# Nanobody variants against a Pedobacter DUF3887 protein

The target is a DUF3887 domain-containing protein from Pedobacter.

Target sequence: MRVSLFLLFISFSNVVFAQDKVAEKTIQKFLIDFNSAKYDDIYGTFSSGFKLKMTKEETTKYLSKIHDMIDGFKSAEFKFMQDRNFYYLFSCKDKNINADFLCSINLDGKFDYLTFKRIGGSGNPPIVGKLKQ

Starting nanobody, numbered sequentially along the chain: QVQLVESGGGVVQPGRSLRLSCAASGFTSRIFLMGWYRQAPGKQRELVASINTVFDRINYADSVKGRFTISRDNSKNTMYLQMNSLKPEDTAVYYCATGLGFFLRESDVDHWGQGTQVTVSS

In silico complex, binder last:
């Protein structure tokens, strides 16, 4: 086996760990800004590519509607990463309510994508992508 | 949990119209996106039309623009797909789909209907 393959494997592992720490900071900032209704600041954390898909007004309306349903988040638990997507379980301030949060966060700590998958979910990702027979 | 029931499918001649309905029940306050997917035999499932219920953004597949119209009755949690000028290539099973995101990406669909058959043939 050539030395270059071994180095690529080591480099990939180190990048994964660095991405997790970057994602952790971005998520904690998201919780703070969300709870304070600072949706313009959240929009400022979107990558240029994501901003081409979502306007500031649309982002504000979306996040405000989520906030109205749950009255804020108290914590975020990292569950796993799959195919450059970070899956978090957010604990809502409302009793016994969780939110499943899927996002992609680049190396600059900006969101390339985010969505809520479920409100009231367990945090296990749904197995989606196989067509029903 | 959200439940989706499609209706309005059938067999029609080319150039005719059909109107599909999707009635949502359950925790419908958690529906931010509604839309229609379709799957023809031997083909991948494709997005046909969607509506974001938070700010009313509507998207259509290029193949149906100008012929299909998506609409929603907010008071009944019901979505409609008016399909005009139907073509044989519109033959498919049509699925209602919902989610909590901005975009109704197939991987982000929260709930699927059981599907309704639309057949366009002479």
């Amino acid at each position: 086996m050539r030395v270059s393959l071994f180095l690529l494997f080591i480099s990939f592992s180190n990048v994964v760990f660095a991405q997790d720490k970057v994602a952790e900071k971005t998520i904690q900032k998201f919780l703070i800004d969300f709870n304070s209704a600072k949706y313009d600041d959240i929009y400022g954390t979107f990558s240029s590519g994501f901003k081409l898909k979502m306007t500031k007004e649309e982002t504000t309306k979306y996040l405000s509607k989520i906030h109205d349903m749950i009255d804020g988040f108290k914590s975020a638990e990292f569950k796993f990463m799959q195919d450059r997507n970070f899956y978090y379980l957010f604990s809502c301030k409302d009793k016994n309510i969780n939110a499943d949060f899927l996002c992609s966060i680049n190396l600059d700590g900006k969101f390339d994508y985010l969505t809520f998958k479920r409100i009231g979910g367990s945090g296990n990702p749904p197995i989606v992508g196989k067509l029903k027979q | 949990q959200v439940q989706l029931v499609e209706s309005g499918g059938g067999v029609v001649q080319p150039g005719r119209s059909l109107r599909l309905s999707c009635a949502a029940s359950g925790f419908t306050s958690r529906i931010f996106l509604m839309g229609w997917y379709r799957q023809a035999p031997g083909k991948q499932r494709e997005l046909v039309a969607s509506i974001n219920t938070v700010f009313d953004r509507i998207n259509y597949a290029d193949s149906v623009k100008g012929r299909f119209t998506i609409s929603r009755d907010n008071s009944k949690n019901t979505m409609y797909l008016q399909m005009n000028s139907l073509k044989p290539e519109d033959t498919a099973v049509y699925y209602c789909a919902t989610g909590l995101g901005f975009f109704l990406r197939e991987s982000d669909v929260d709930h699927w209907g059981q599907g309704t058959q639309v057949t366009v043939s002479s």

All structures, and all judgments of whether an edit strengthens, weakens or maintains binding, are computed rather than measured.

## CDR3 and CDR1: target strand and helix

Design 1 makes the edit Ser107Glu in CDR3, where the serine forms a backbone hydrogen bond with target Lys117. Computed binding stays about the same. Glutamate keeps that bond, which probably depends little on the side chain. The starting sequence remains the template, the running best on which each design is built.

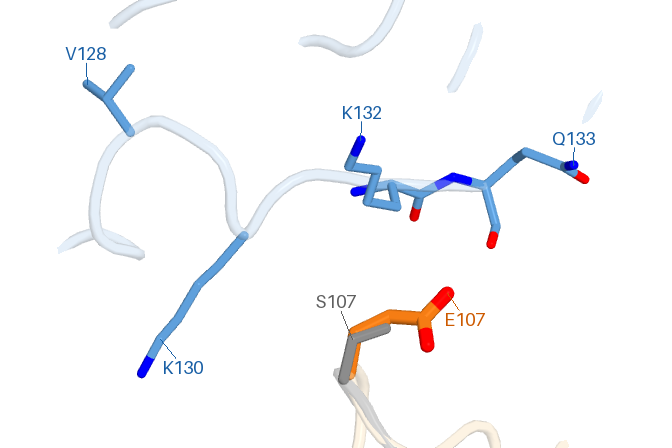
Ser107Glu with target Val128, Lys130, Lys132 and Gln133, showing the old side chain in gray, the new one in orange and target residues in blue. These views use one predicted model apiece and draw its polar contacts as dashes; the text goes by what most predictions agree on, which may be fewer bonds.

Design 2 carries Phe32Val in CDR1. The phenylalanine lies against the target's helical residues Tyr62, Lys65, Ile66 and Met69. The modelled interface improves, and this design becomes the template. Val32 touches only target Tyr62, but contacts appear elsewhere: binder Leu100 with target Met69, binder Ser107 with target Gln133, and binder Asp110 with target Lys117. A smaller side chain may let CDR3 settle closer.

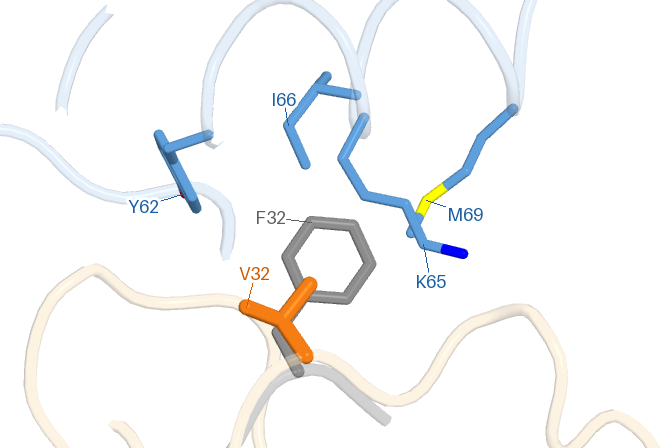
Phe32Val with target Tyr62, Lys65, Ile66 and Met69.

## The helical face around target Glu58 and Tyr62

Design 3 combines Arg57Trp/Phe102Leu. In CDR2, Arg57 hydrogen-bonds to the backbone of target Lys53 and forms a salt bridge with target Glu58. In CDR3, Phe102 nestles among target Phe46, Phe50, Met54, Thr59, Tyr62 and Leu114. The pair greatly underperforms the template in silico. No reliable binding arrangement emerges, and although lost polar bonds and lost aromatic packing are both plausible causes, their effects cannot be separated.

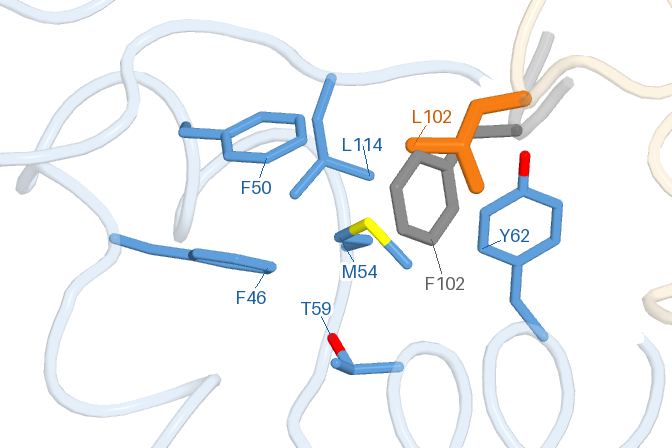
Phe102Leu with target Phe46, Phe50, Met54, Thr59, Tyr62 and Leu114.

Design 4 makes the single edit Phe102Ala, replacing the ring in that same largely hydrophobic pocket. Computed binding goes down. Alanine reaches only target Met54 and Tyr62, so its methyl group probably leaves too much space unfilled.

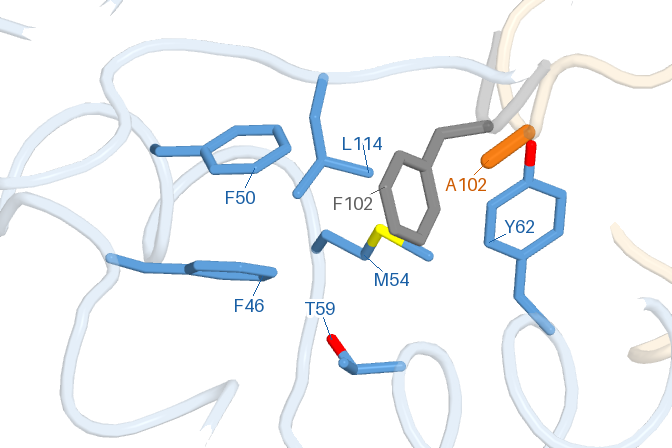
Phe102Ala with target Phe46, Phe50, Met54, Thr59, Tyr62 and Leu114.

Design 5 introduces Phe55Trp in CDR2, where phenylalanine rests on target Met54 and Glu58. The edit is expected to reduce affinity. Tryptophan hydrogen-bonds to target Glu58 and lies against it, Lys61 and Tyr62, but leaves Met54. Binder Asp110 also parts from target Lys117. The larger ring may shift the nanobody at a cost that its new contacts do not repay.

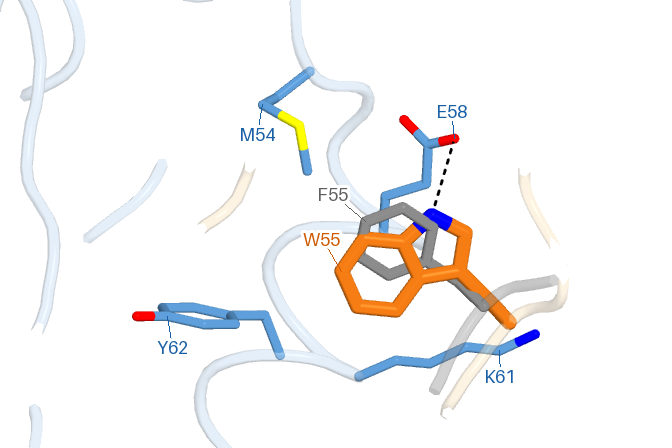
Phe55Trp with target Met54, Glu58, Lys61 and Tyr62.

Design 6, Ile31Asp, changes a CDR1 residue that only grazes target Lys65. The modelled interface deteriorates. Aspartate stays just as peripheral, while binder Val32 and Phe103 pick up target Lys65 and Phe50, respectively, and binder Ser107 loses target Gln133. These contacts offer no clear explanation.

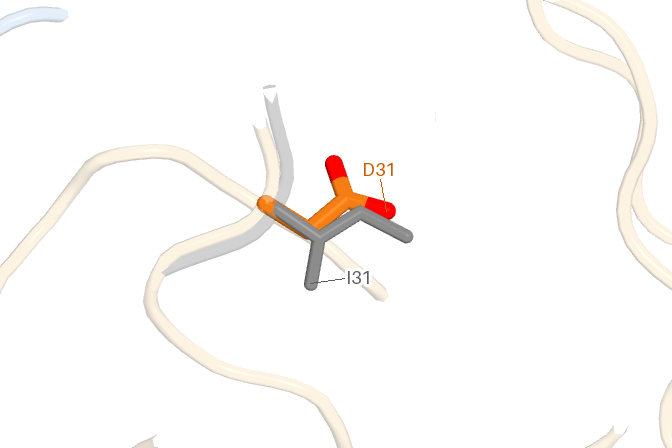
Ile31Asp, with no target residue near enough to be drawn.

Design 7 tests Arg57Tyr, replacing the arginine that bonds to target Glu58 and the Lys53 backbone. It is predicted to diminish binding sharply. The nanobody can no longer be placed with confidence, likely because a neutral ring cannot reproduce arginine's charge and flexible reach.

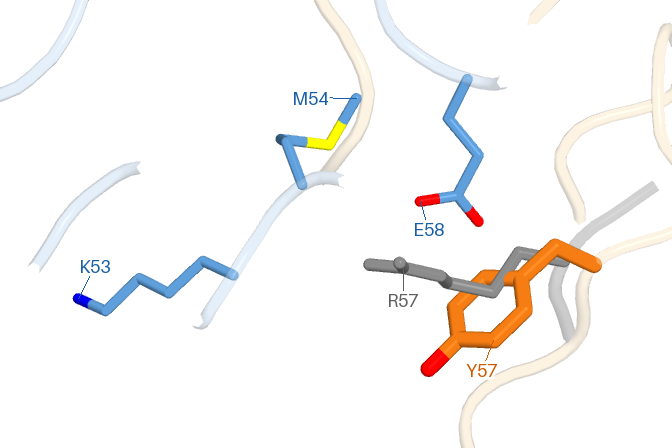
Arg57Tyr, laid onto the template's pose, with target Lys53, Met54 and Glu58.

Design 8 carries Phe102Arg, exchanging the ring held in the pocket around target Met54 and Tyr62. Computed binding falls steeply. The complex has no dependable geometry, consistent with the cost of burying a charge among nonpolar groups. The template still carries only Phe32Val.

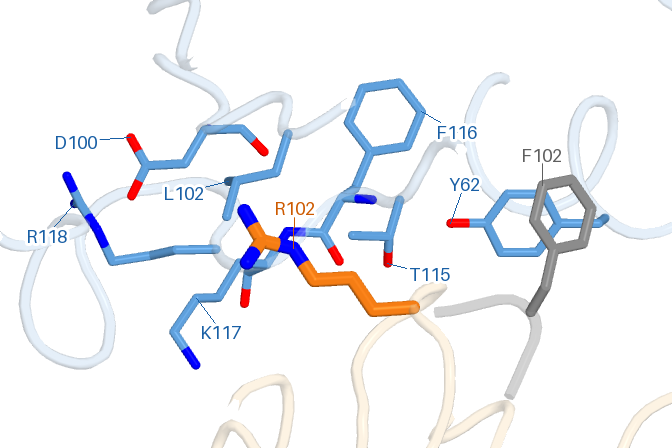
Phe102Arg, laid onto the template's pose, with target Tyr62, Asp100, Leu102, Thr115, Phe116, Lys117 and Arg118.

## The target's Phe116–Arg118 strand and nearby helix

Design 9 joins Ser29Trp/Leu100Tyr. In CDR1, Ser29 makes a backbone hydrogen bond to target Lys65. In CDR3, Leu100 makes one to target Tyr62 and sits against target Met69, Phe116, Arg118 and Ile119. The design underperforms by a wide margin in silico. Its placement is too uncertain to assign contacts. Either larger side chain might crowd the interface, and neither is tested alone.

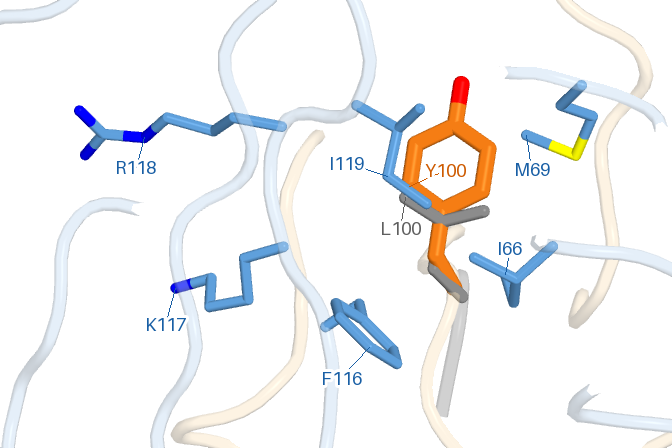
Leu100Tyr with target Ile66, Met69, Phe116, Lys117, Arg118 and Ile119.

Design 10 is Arg57Gly/Asp110Gly. The arginine engages target Lys53 and Glu58, and the CDR3 aspartate touches target Lys117. Together the edits are expected to reduce affinity greatly, and no trustworthy complex results. Losing Arg57 fits the other designs that replace it, but the missing aspartate or glycine's flexibility could also contribute.

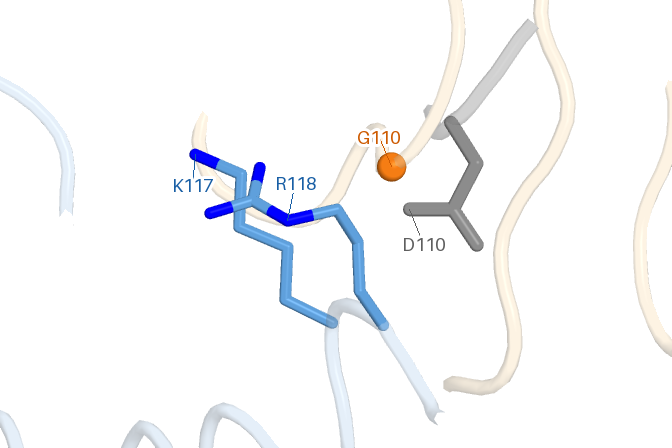
Asp110Gly with target Lys117 and Arg118.

Design 11 pairs Phe55Val/Leu100Phe. Binder Phe55 touches target Met54 and Glu58, while binder Leu100 spans target Met69, Phe116, Arg118 and Ile119. Computed binding goes up, and both edits join Phe32Val in the template.

Val55 now meets target Glu58 and Lys61. Phe100 retains leucine's contacts, including the backbone bond to target Tyr62, and adds target Lys117. Elsewhere in the binder, Arg30 gains packing against target Ile119, Phe103 reaches target Phe50, Phe102 trades target Phe50 and Leu114 for Glu58, and Ser107 leaves target Gln133. A flat ring may cover the strand better while valine eases the fit at the helix, but neither edit can take the credit alone.

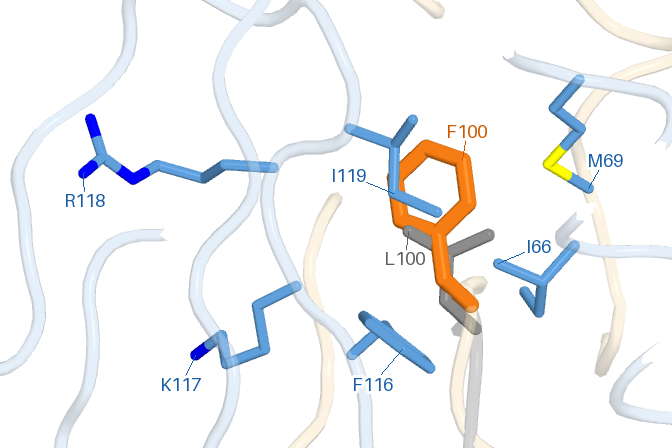
Leu100Phe with target Ile66, Met69, Phe116, Lys117, Arg118 and Ile119.

## CDR3 at target Met54 and Tyr62

Design 12 carries Ser29Phe/Phe102Met. The serine has its backbone bond to target Lys65, and the phenylalanine now lies against target Met54, Glu58 and Tyr62. The modelled interface deteriorates. Phe29 exchanges that bond for packing with target Met69, Ile97 and Ile119, while Met102 keeps only target Met54 and Tyr62. Binder Arg30 and Phe100 lose their packing with target Ile119 and Arg118, respectively. A displaced CDR1, the missing ring at binder position 102, or both could be responsible.

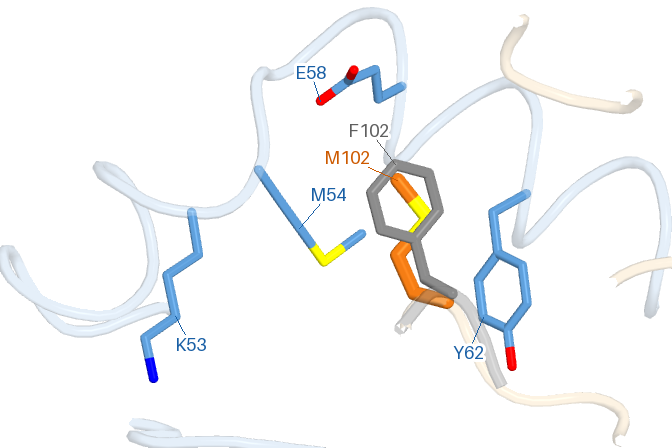
Phe102Met with target Lys53, Met54, Glu58 and Tyr62.

Design 13 applies Phe102Ala to the current template, whose ring contacts target Met54, Glu58 and Tyr62. This time the edit is predicted to diminish binding severely. Alanine touches only target Met54. The loss is larger than in design 4, suggesting that this template relies more heavily on the ring.

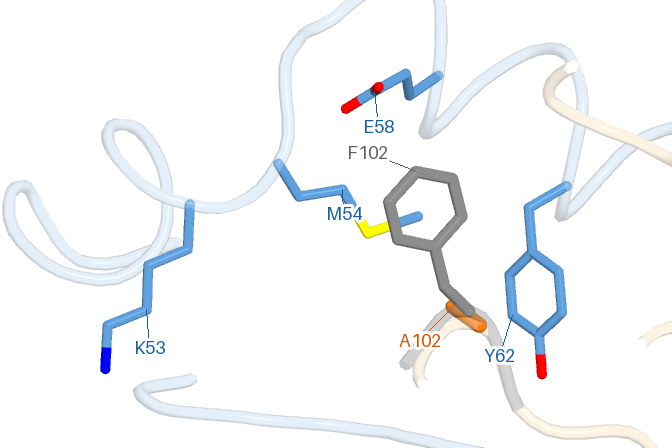
Phe102Ala with target Lys53, Met54, Glu58 and Tyr62.

Design 14, Phe102Tyr, adds a hydroxyl to the same ring beside target Met54, Glu58 and Tyr62. It underperforms in silico. Tyrosine preserves the packing and hydrogen-bonds to target Glu58. However, binder Arg30 loses both its bond and its packing with target Ile119, and binder Phe100 loses target Lys117. Making room for the hydroxyl may pull the nanobody away from the strand.

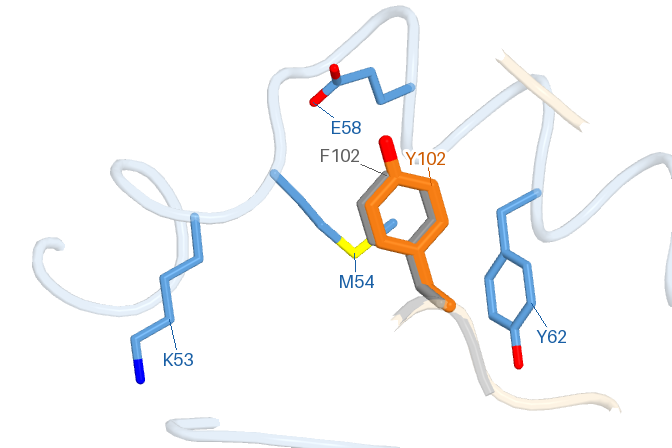
Phe102Tyr with target Lys53, Met54, Glu58 and Tyr62.

## Target Tyr113 and the end of CDR1

Design 15 makes Arg105Gly in CDR3, where arginine leans on target Tyr113 and hydrogen-bonds to it. Computed binding goes down. Glycine merely brushes target Gln133, and binder Asp108 loses contact with target Thr115. Lost packing or a looser loop could account for the decline.

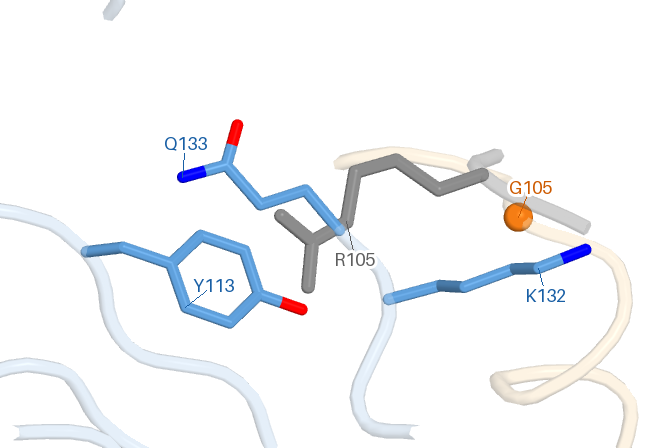
Arg105Gly with target Tyr113, Lys132 and Gln133.

Design 16 introduces Leu33Thr in CDR1, where leucine has no persistent contact with the target. The edit is expected to enhance affinity and enters the template. Threonine has no stable contact either, and packing is lost between binder Arg30 and target Ile119 and between binder Phe103 and target Phe50. The contacts do not explain the gain, though an indirect effect on loop shape is possible.

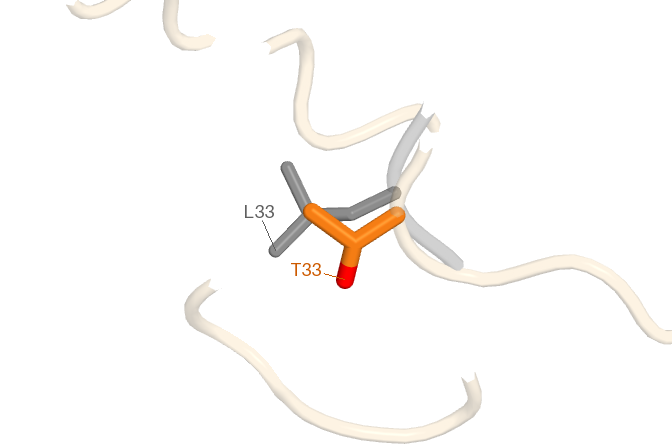
Leu33Thr, with no target residue near enough to be drawn.

Design 17 tests Arg105Val. In this template the arginine rests on target Tyr113 without a hydrogen bond. Predicted binding is essentially unchanged, so the template keeps Arg105. Valine only skims target Tyr113, which suggests that neither the charge nor close packing is essential here. Glycine's drawback may instead be flexibility, although the two edits are made on different templates.

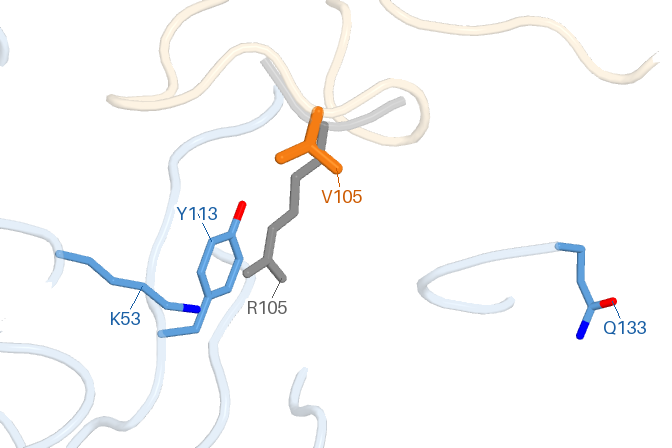
Arg105Val with target Lys53, Tyr113 and Gln133.

## The whole interface

The overall best is design 16, carrying Phe32Val/Leu33Thr/Phe55Val/Leu100Phe. It far outperforms the starting nanobody in silico, and its interface is predicted with confidence.

Final sequence: QVQLVESGGGVVQPGRSLRLSCAASGFTSRIVTMGWYRQAPGKQRELVASINTVVDRINYADSVKGRFTISRDNSKNTMYLQMNSLKPEDTAVYYCATGFGFFLRESDVDHWGQGTQVTVSS

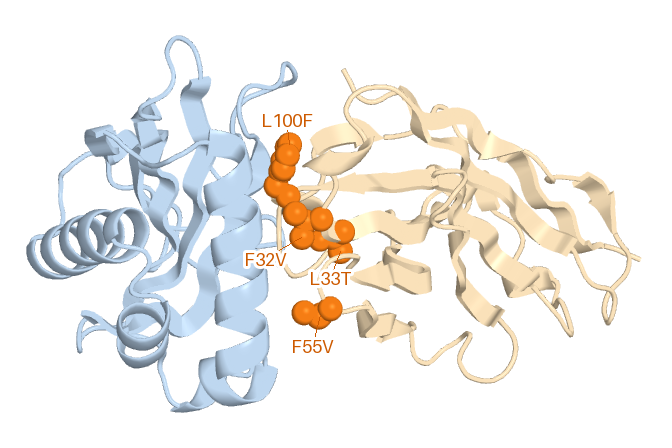
The final complex, with the target in pale blue, the binder in pale orange and side chains that differ from the start as orange spheres.

The predictions favor a binder that covers both the target's helical face and its Tyr113–Arg118 strand with aromatic CDR3 residues. At binder position 102, against target Met54 and Tyr62, phenylalanine is preferred to alanine, arginine and even tyrosine. Binder Phe103, never varied, sits alongside it on target Lys53, Met54 and Tyr113. Binder Phe100 bridges target Met69 and the strand, and is favored in combination with a compact valine at position 55. In CDR2, Arg57 supplies a long, positive side chain for target Glu58 and the Lys53 backbone, and every design lacking it suffers a large predicted loss.

In CDR1, the models prefer the smaller Val32 and Thr33, and isoleucine over aspartate at position 31. Backbone hydrogen bonds link binder Ser29 to target Lys65, and binder Ser107 and Val109 to target Lys117, while binder Arg30 and Asp108 bond to the target's Ile119 backbone and Tyr113, respectively. Binder position 107 tolerates glutamate, and position 105 tolerates valine.

The predictions argue against replacing binder Arg57 or Phe102, and against tryptophan at 55 or glycine at 105. Large aromatics at 29 are suspect too, though they appear only in paired edits. A new local hydrogen bond is not favored when contacts with the strand are lost along with it.